# Side-chain changes in a minibinder against a bacterial SMI1/KNR4 family protein

The target was a bacterial SMI1/KNR4 family protein.

Target sequence: MGSLKNLKSRILELGDEFSYVDAAENAADLMSVNDFEQHCGFRLCDDLVEFVCALGMIAIKISPEILSNLKENDSQINEIYVYGISKGKTPEWMKLKDFNAESVCFFEQGESKAYVDIDGVVFTDEGKFDGDMYDFIISKIDELEEKYSRLIPQNTQI

Starting binder sequence: MKKKIIDELELKFKLYKKAGASVEDLREFLEYIIKVAKELGVDADDIIKELKEKLKEYEEEQQ

A model of the two together, with the target as the first chain:
Amino acid sequence: MGSLKNLKSRILELGDEFSYVDAAENAADLMSVNDFEQHCGFRLCDDLVEFVCALGMIAIKISPEILSNLKENDSQINEIYVYGISKGKTPEWMKLKDFNAESVCFFEQGESKAYVDIDGVVFTDEGKFDGDMYDFIISKIDELEEKYSRLIPQNTQI
Amino acid sequence: MKKKIIDELELKFKLYKKAGASVEDLREFLEYIIKVAKELGVDADDIIKELKEKLKEYEEEQQ
């Protein structure tokens, strides 16, 4: 009911300290989705189909200016990738990697990955996530923003 | 700002690569990034060098 709407709203709330890109200009059509489903041998969940048809794929990262201000950096996790399908490309081009147990890897941040199955259930190496894939992506955006929010220069300094 | 445009194109290159774009598609996109950097007058030599290295590594992995 509005999970994609919630993700879009969350992205619009990102400040200038973040960069966002998508591939909406090459968003999937139903033929591209069908070709990918034929390739992987199972249907994709409705949420993932909705996502790839609207945005294609997305990436979010911390602005280079903010990164250059950090004293120390565990920033292998400063880039969020949500994988998708591009219109008119072969299934290999549009890869949602790692076809395990009728699930696809839709998310990567550093070494962390997330998978979504045909029923829209999200899994990580920590187990089942309590929420849908949009909830998961939003939670990762929130975590990234919170982690770096205290490192952003303040207008009111002593 | 003009540098942020190049930074976003670099991010889009990385996204396409992780999503499985072909070597040729990535090469075409890299040429586009070079063109945009020149048109904007942005010094992107370090970014372009890094992307060329990433593309070479990707091409070797595809073998």

All structures and outcomes described here were predicted by computation, and none came from an assay.

Step 1. The change L15P, in the binder's first helix, scored far below the starting design, which remained the incumbent. Leu15 had rested against the target's Met57, Ile58, Ala59 and Tyr81, a largely nonpolar patch well suited to leucine. The variant could not be placed on the target with confidence. Proline has no backbone NH to donate to a helix, so it probably distorted the helix as well as giving up the packing.

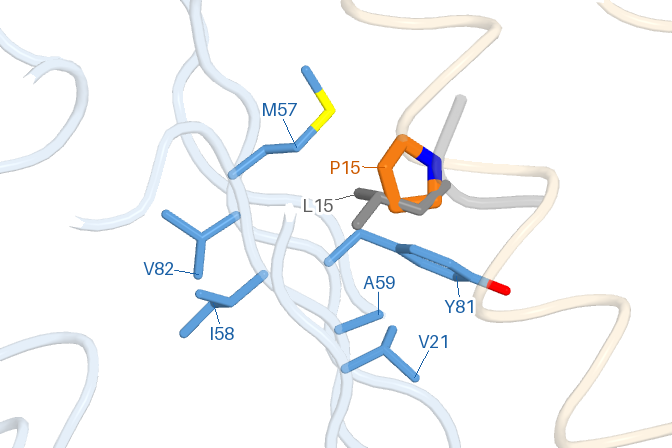
L15P, laid onto the earlier design's pose near the target's Met57, Ile58, Ala59 and Tyr81, with the old side chain gray, the new one orange and target residues blue. In every panel, a dashed line is a polar contact in that particular model; the text follows the consensus of the predictions, so the two can differ.

Step 2. E8S and K18W in the first helix, combined with D25G in the second, came out far behind in the prediction. Binder Glu8 had lain against the target's Ser19 and Val21. Binder Lys18 had packed on the target's Tyr81 and Tyr83 and formed a salt bridge with Glu108, while binder Asp25 had touched the target's Lys89 and hydrogen-bonded to Trp93. No reliable pose emerged. Shortened side chains, a bulky indole and a helix-weakening glycine were all plausible causes, but they could not be separated.

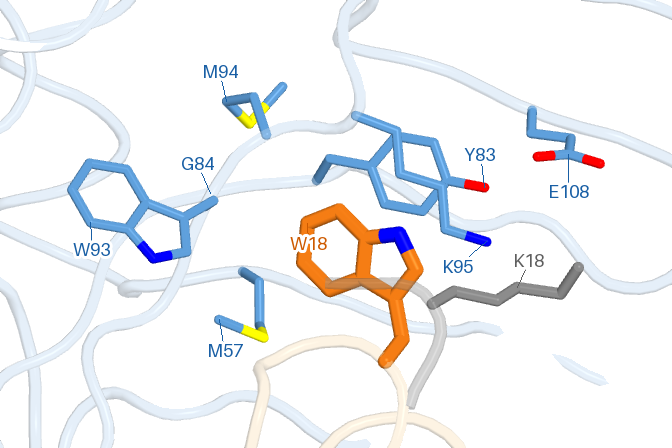
K18W, with the target's Tyr83, Trp93 and Glu108 among the residues drawn.

Step 3. K14E, in the first helix, outperformed the starting design in silico and became the incumbent. Lys14 had formed a salt bridge with the target's Glu79 and packed on Tyr81. Glutamate kept only the tyrosine contact, and the bridge from binder Lys18 to the target's Glu108 also disappeared. These losses did not explain the gain, although they suggested that neither salt bridge was essential.

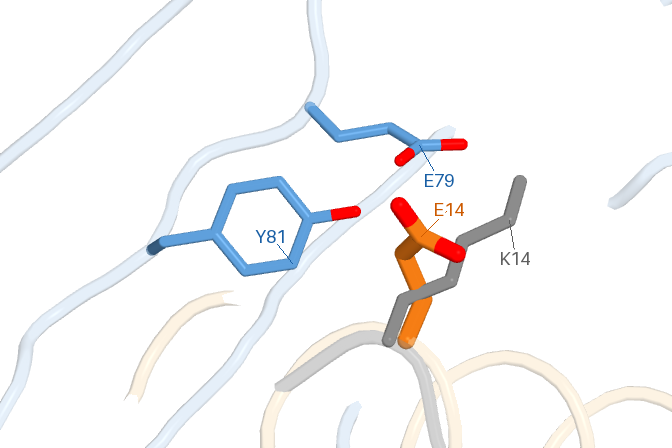
K14E beside the target's Glu79 and Tyr81.

Step 4. With D7L, L11P and K12Y, all in the first helix, the design was far inferior by the score. Binder Asp7 had touched the target's Pro64, and binder Leu11 had spanned the target's Ser19, Val21, Ala59, Ile60, Lys61 and Tyr81. Binder Lys12 had packed on Val21, hydrogen-bonded to the backbone of Asp22 and paired with Glu25 of the target. The variant's position was uncertain. A proline within the helix was the likeliest cause, but tyrosine also lacked the charge needed for lysine's salt bridge.

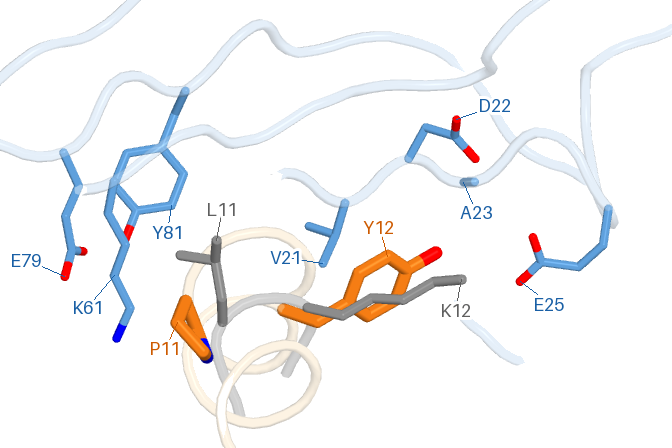
K12Y and L11P, laid onto the earlier design's pose near the target's Val21, Asp22, Glu25, Lys61 and Tyr81.

Step 5. The first-helix changes L11A, K18Y and A19S underperformed the incumbent by a wide margin, and no dependable complex was modelled. Alanine was probably too short to cover the surface that Leu11 had occupied. Tyrosine put a rigid ring where the flexible Lys18 had lain along the target's Tyr81 and Tyr83, and serine added a hydroxyl where Ala19 had touched the target's Met57. No single change could be held responsible.

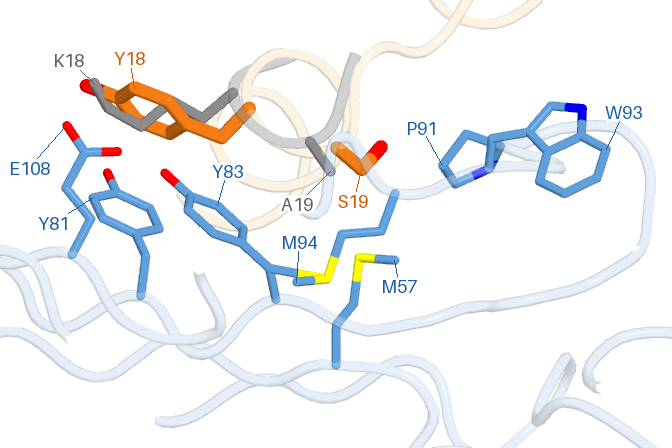
A19S and K18Y, laid onto the earlier design's pose near the target's Met57, Tyr81, Tyr83 and Trp93.

Step 6. A21E, in the loop after the first helix, scored below the incumbent and was not kept. Ala21 had made no lasting target contact in that design. Glutamate packed against the target's Lys89 and formed a salt bridge with it, and binder Tyr16 gained a hydrogen bond to the target's Glu25. The added contacts did not account for the decline, though exposed ion pairs often contribute little because water competes for both partners.

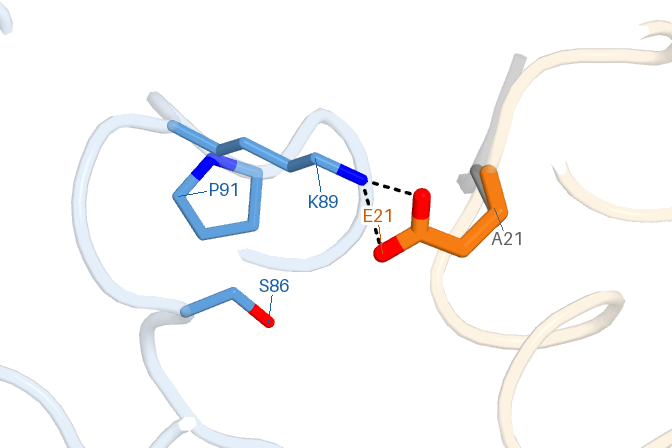
A21E near the target's Ser86, Lys89 and Pro91.

Step 7. K17R and A19N in the first helix, together with A21E in the loop, came out ahead in the prediction, and all were carried forward in the new incumbent. Neither lysine nor arginine at position 17 made steady contact with the target. Ala19 had touched only the target's Met57, whereas asparagine also reached Tyr83 and Trp93 and hydrogen-bonded to the backbone of Gly84. Binder Glu21 now hydrogen-bonded to the target's Ser86, while binder Leu15 lost a contact with Tyr83. Since A21E alone had scored lower, Asn19 was a plausible source of the gain, but this step did not isolate it.

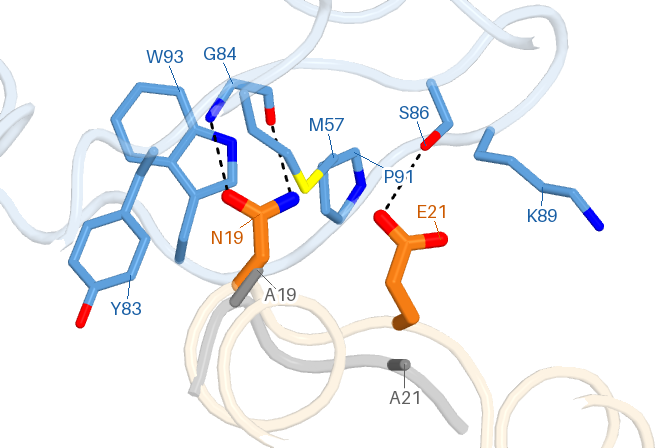
A19N and A21E among the target's Met57, Tyr83, Gly84, Ser86 and Trp93.

Step 8. D7E, in the first helix, was inferior to the incumbent by the score. Aspartate and glutamate both packed on the target's Pro64, and they carry the same charge. The contacts offered no explanation for the cost of the extra methylene group.

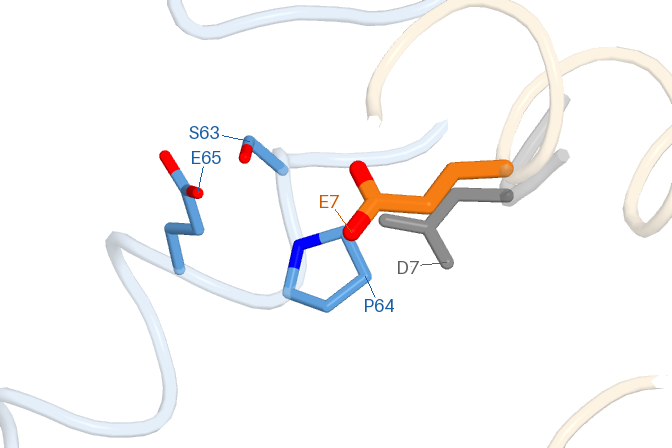
D7E beside the target's Ser63, Pro64 and Glu65.

Step 9. E8F, E14L and K18I, along the first helix, together scored far below the incumbent. Binder Glu8 had packed on the target's Ser19 and Val21, Glu14 on its Tyr81, and Lys18 on its Tyr81 and Tyr83. With hydrophobic replacements, the binder found no well-defined position. The original residues may have suited these sites because their flexible stems could pack while their charged ends stayed in water.

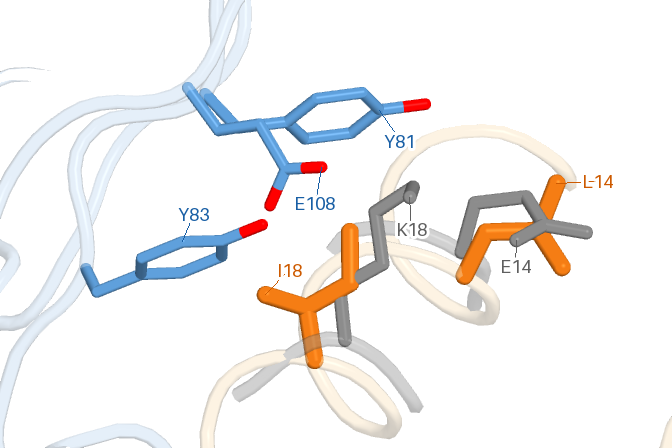
K18I and E14L, laid onto the earlier design's pose near the target's Tyr81, Tyr83 and Glu108.

Step 10. N19T, at the end of the first helix, came out far behind in the prediction. Threonine still packed on the target's Met57 and Tyr83, but lost the contact with Trp93 and the hydrogen bond to the Gly84 backbone. Binder Tyr16 also left the target's Met57, and a new salt bridge from binder Glu21 to the target's Lys89 did not compensate. This single change showed that position 19 mattered, probably because the longer amide of asparagine reached partners that the short, branched threonine could not.

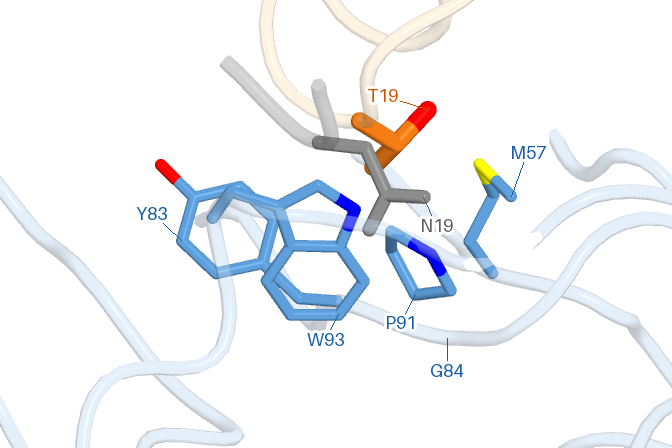
N19T near the target's Met57, Tyr83, Gly84 and Trp93.

Step 11. The combination of L11Y, K18V and N19D, all in the first helix, underperformed severely in silico and gave no trustworthy pose. Tyrosine may have crowded the site that Leu11 filled between the target's Val21, Ala59, Lys61 and Tyr81. Valine offered less reach than Lys18 toward the target's Tyr81 and Tyr83. Aspartate resembled Asn19 in shape but lacked its amide donor, a possible problem beside the target's Gly84 backbone. Their separate effects remained unknown.

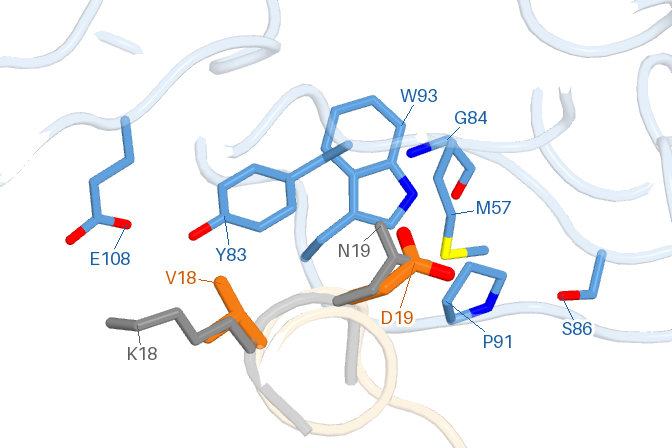
N19D and K18V, laid onto the earlier design's pose near the target's Met57, Tyr83, Gly84 and Trp93.

Step 12. E8F and L15V in the first helix, with G20L in the loop, were far inferior by the score, and the binding geometry was unresolved. Phenylalanine again replaced Glu8 beside the target's Ser19 and Val21. Valine, shorter and less favorable in helices than Leu15, may have underfilled the patch around the target's Met57 and Ala59. Binder Gly20 had only grazed the target's Pro91, Glu92 and Trp93, but its flexibility may have helped the chain to turn.

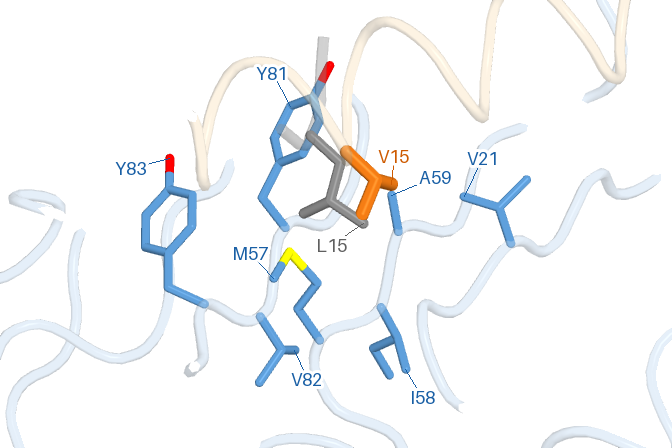
L15V, laid onto the earlier design's pose near the target's Met57, Ile58, Ala59 and Tyr81.

Step 13. D7E and Y16F in the first helix, plus E21A in the loop, scored far below the incumbent, with no convincing placement on the target. Binder Asp7 had touched the target's Pro64, Tyr16 had packed on its Ala23 and Met57, and Glu21 had hydrogen-bonded to its Ser86. Alanine could not keep that bond, and phenylalanine retained the ring without the hydroxyl. D7E had been unfavorable alone, so the shares of the other changes were unclear.

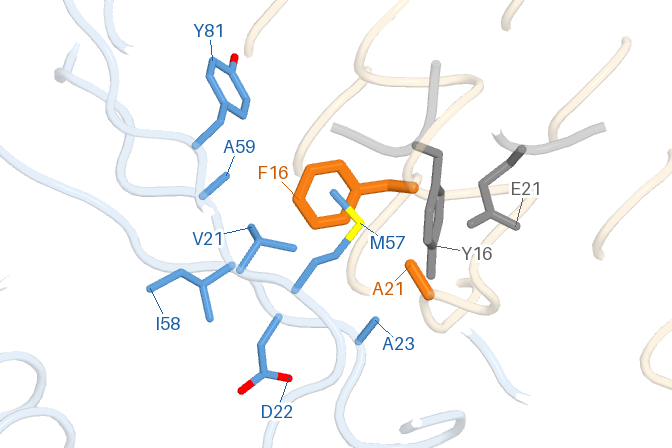
Y16F and E21A, with the target's Asp22, Ala23 and Met57 among the residues drawn.

Step 14. D7Y and E8K in the first helix, with D25E in the second, came out well behind in the prediction, by a large margin. Tyr7 kept aspartate's contact with the target's Pro64, and Lys8 retained the target's Val21 but lost Ser19. Binder Asp25 had formed a salt bridge with the target's Lys89, whereas glutamate held no steady contact despite its identical charge. Binder Lys4 also lost its hydrogen bond to the backbone of the target's Phe18. Contacts thus thinned at both ends of the interface, which may explain the decline.

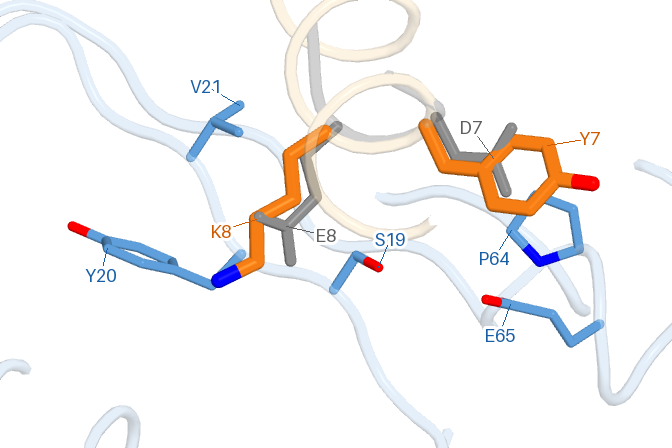
E8K and D7Y near the target's Ser19, Val21, Pro64 and Glu65.

Step 15. M1K, at the binder's amino terminus, scored about level with the incumbent, which was retained. Neither methionine nor lysine made lasting contact with the target, consistent with a position outside the interface.

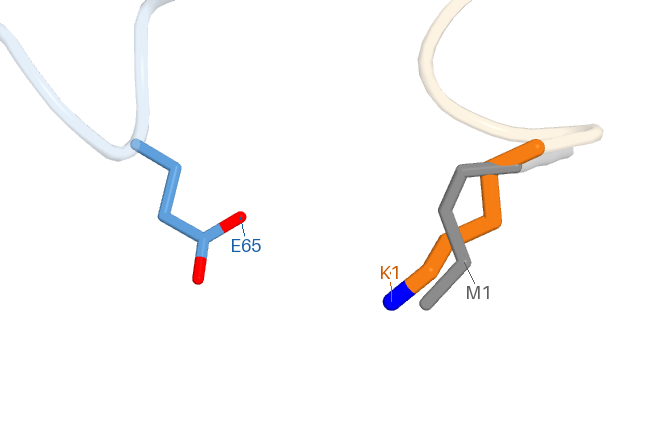
M1K, drawn with the target's Glu65.

Step 16. D7E and E8D in the first helix, with E21Y in the loop, underperformed the incumbent greatly. Glu7 still touched the target's Pro64 but lay close to its Glu65, where like charges would be expected to repel. Asp8 exchanged packing on the target's Ser19 and Val21 for a hydrogen bond to Ser19. Tyr21 packed on the target's Met57 and Ser86 but lost the hydrogen bond to the latter, and binder Lys4 lost its bond to the backbone of the target's Asp16. Any of these could have contributed.

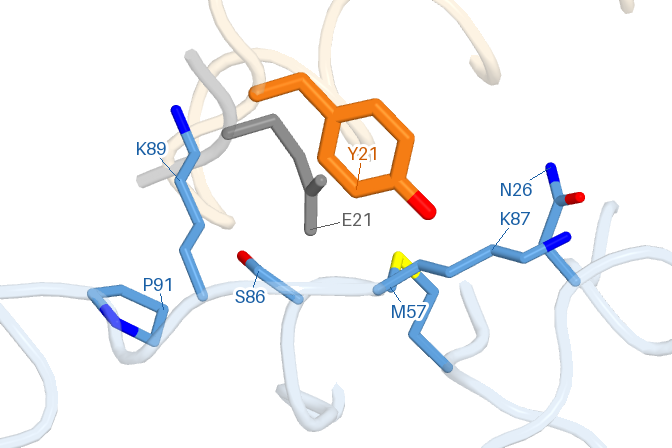
E21Y near the target's Met57, Ser86 and Lys89.

The best design overall was that of step 7, carrying K14E, K17R, A19N and A21E. It scored far above the starting design, and its interface was predicted with confidence.

Final binder sequence: MKKKIIDELELKFELYRKNGESVEDLREFLEYIIKVAKELGVDADDIIKELKEKLKEYEEEQQ

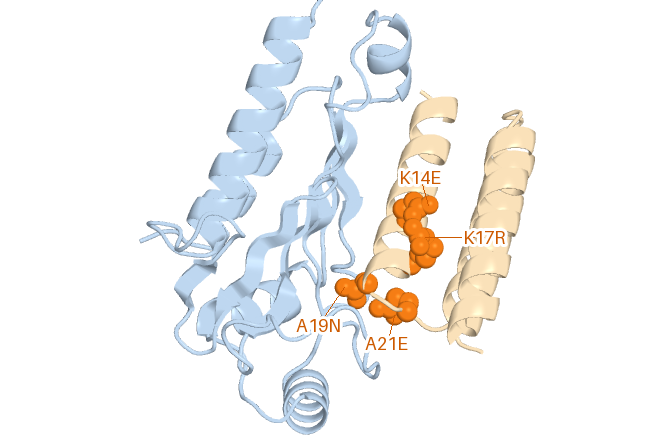
The final complex, with the target pale blue, the binder pale orange and the side chains that differ from the start as orange spheres.

For this target, the predictions favored an unbroken first helix with leucines at positions 11 and 15, covering the target's surface around Val21, Met57, Ala59 and Tyr81, and with Tyr16 against Ala23 and Met57. They favored asparagine at position 19, packed among the target's Met57, Tyr83 and Trp93 and bonded to the Gly84 backbone. Single changes supported asparagine over threonine there, aspartate over glutamate at position 7, and glutamate over lysine at position 14.

Around this center, the preferred model kept long, charged side chains at positions 8 and 18. Binder Lys4 bonded to the target's backbone at Asp16 and Phe18, Lys12 paired with the target's Glu25, and Asp25 with its Lys89. Glu21 reached the target's Ser86, but was favored only alongside Arg17 and Asn19. Most of these residues were varied only in groups or not at all, so their individual importance remained uncertain. The predictions disfavored proline in the helix, combinations that resized the central leucines or made their charged neighbors hydrophobic, and reliance on added salt bridges alone.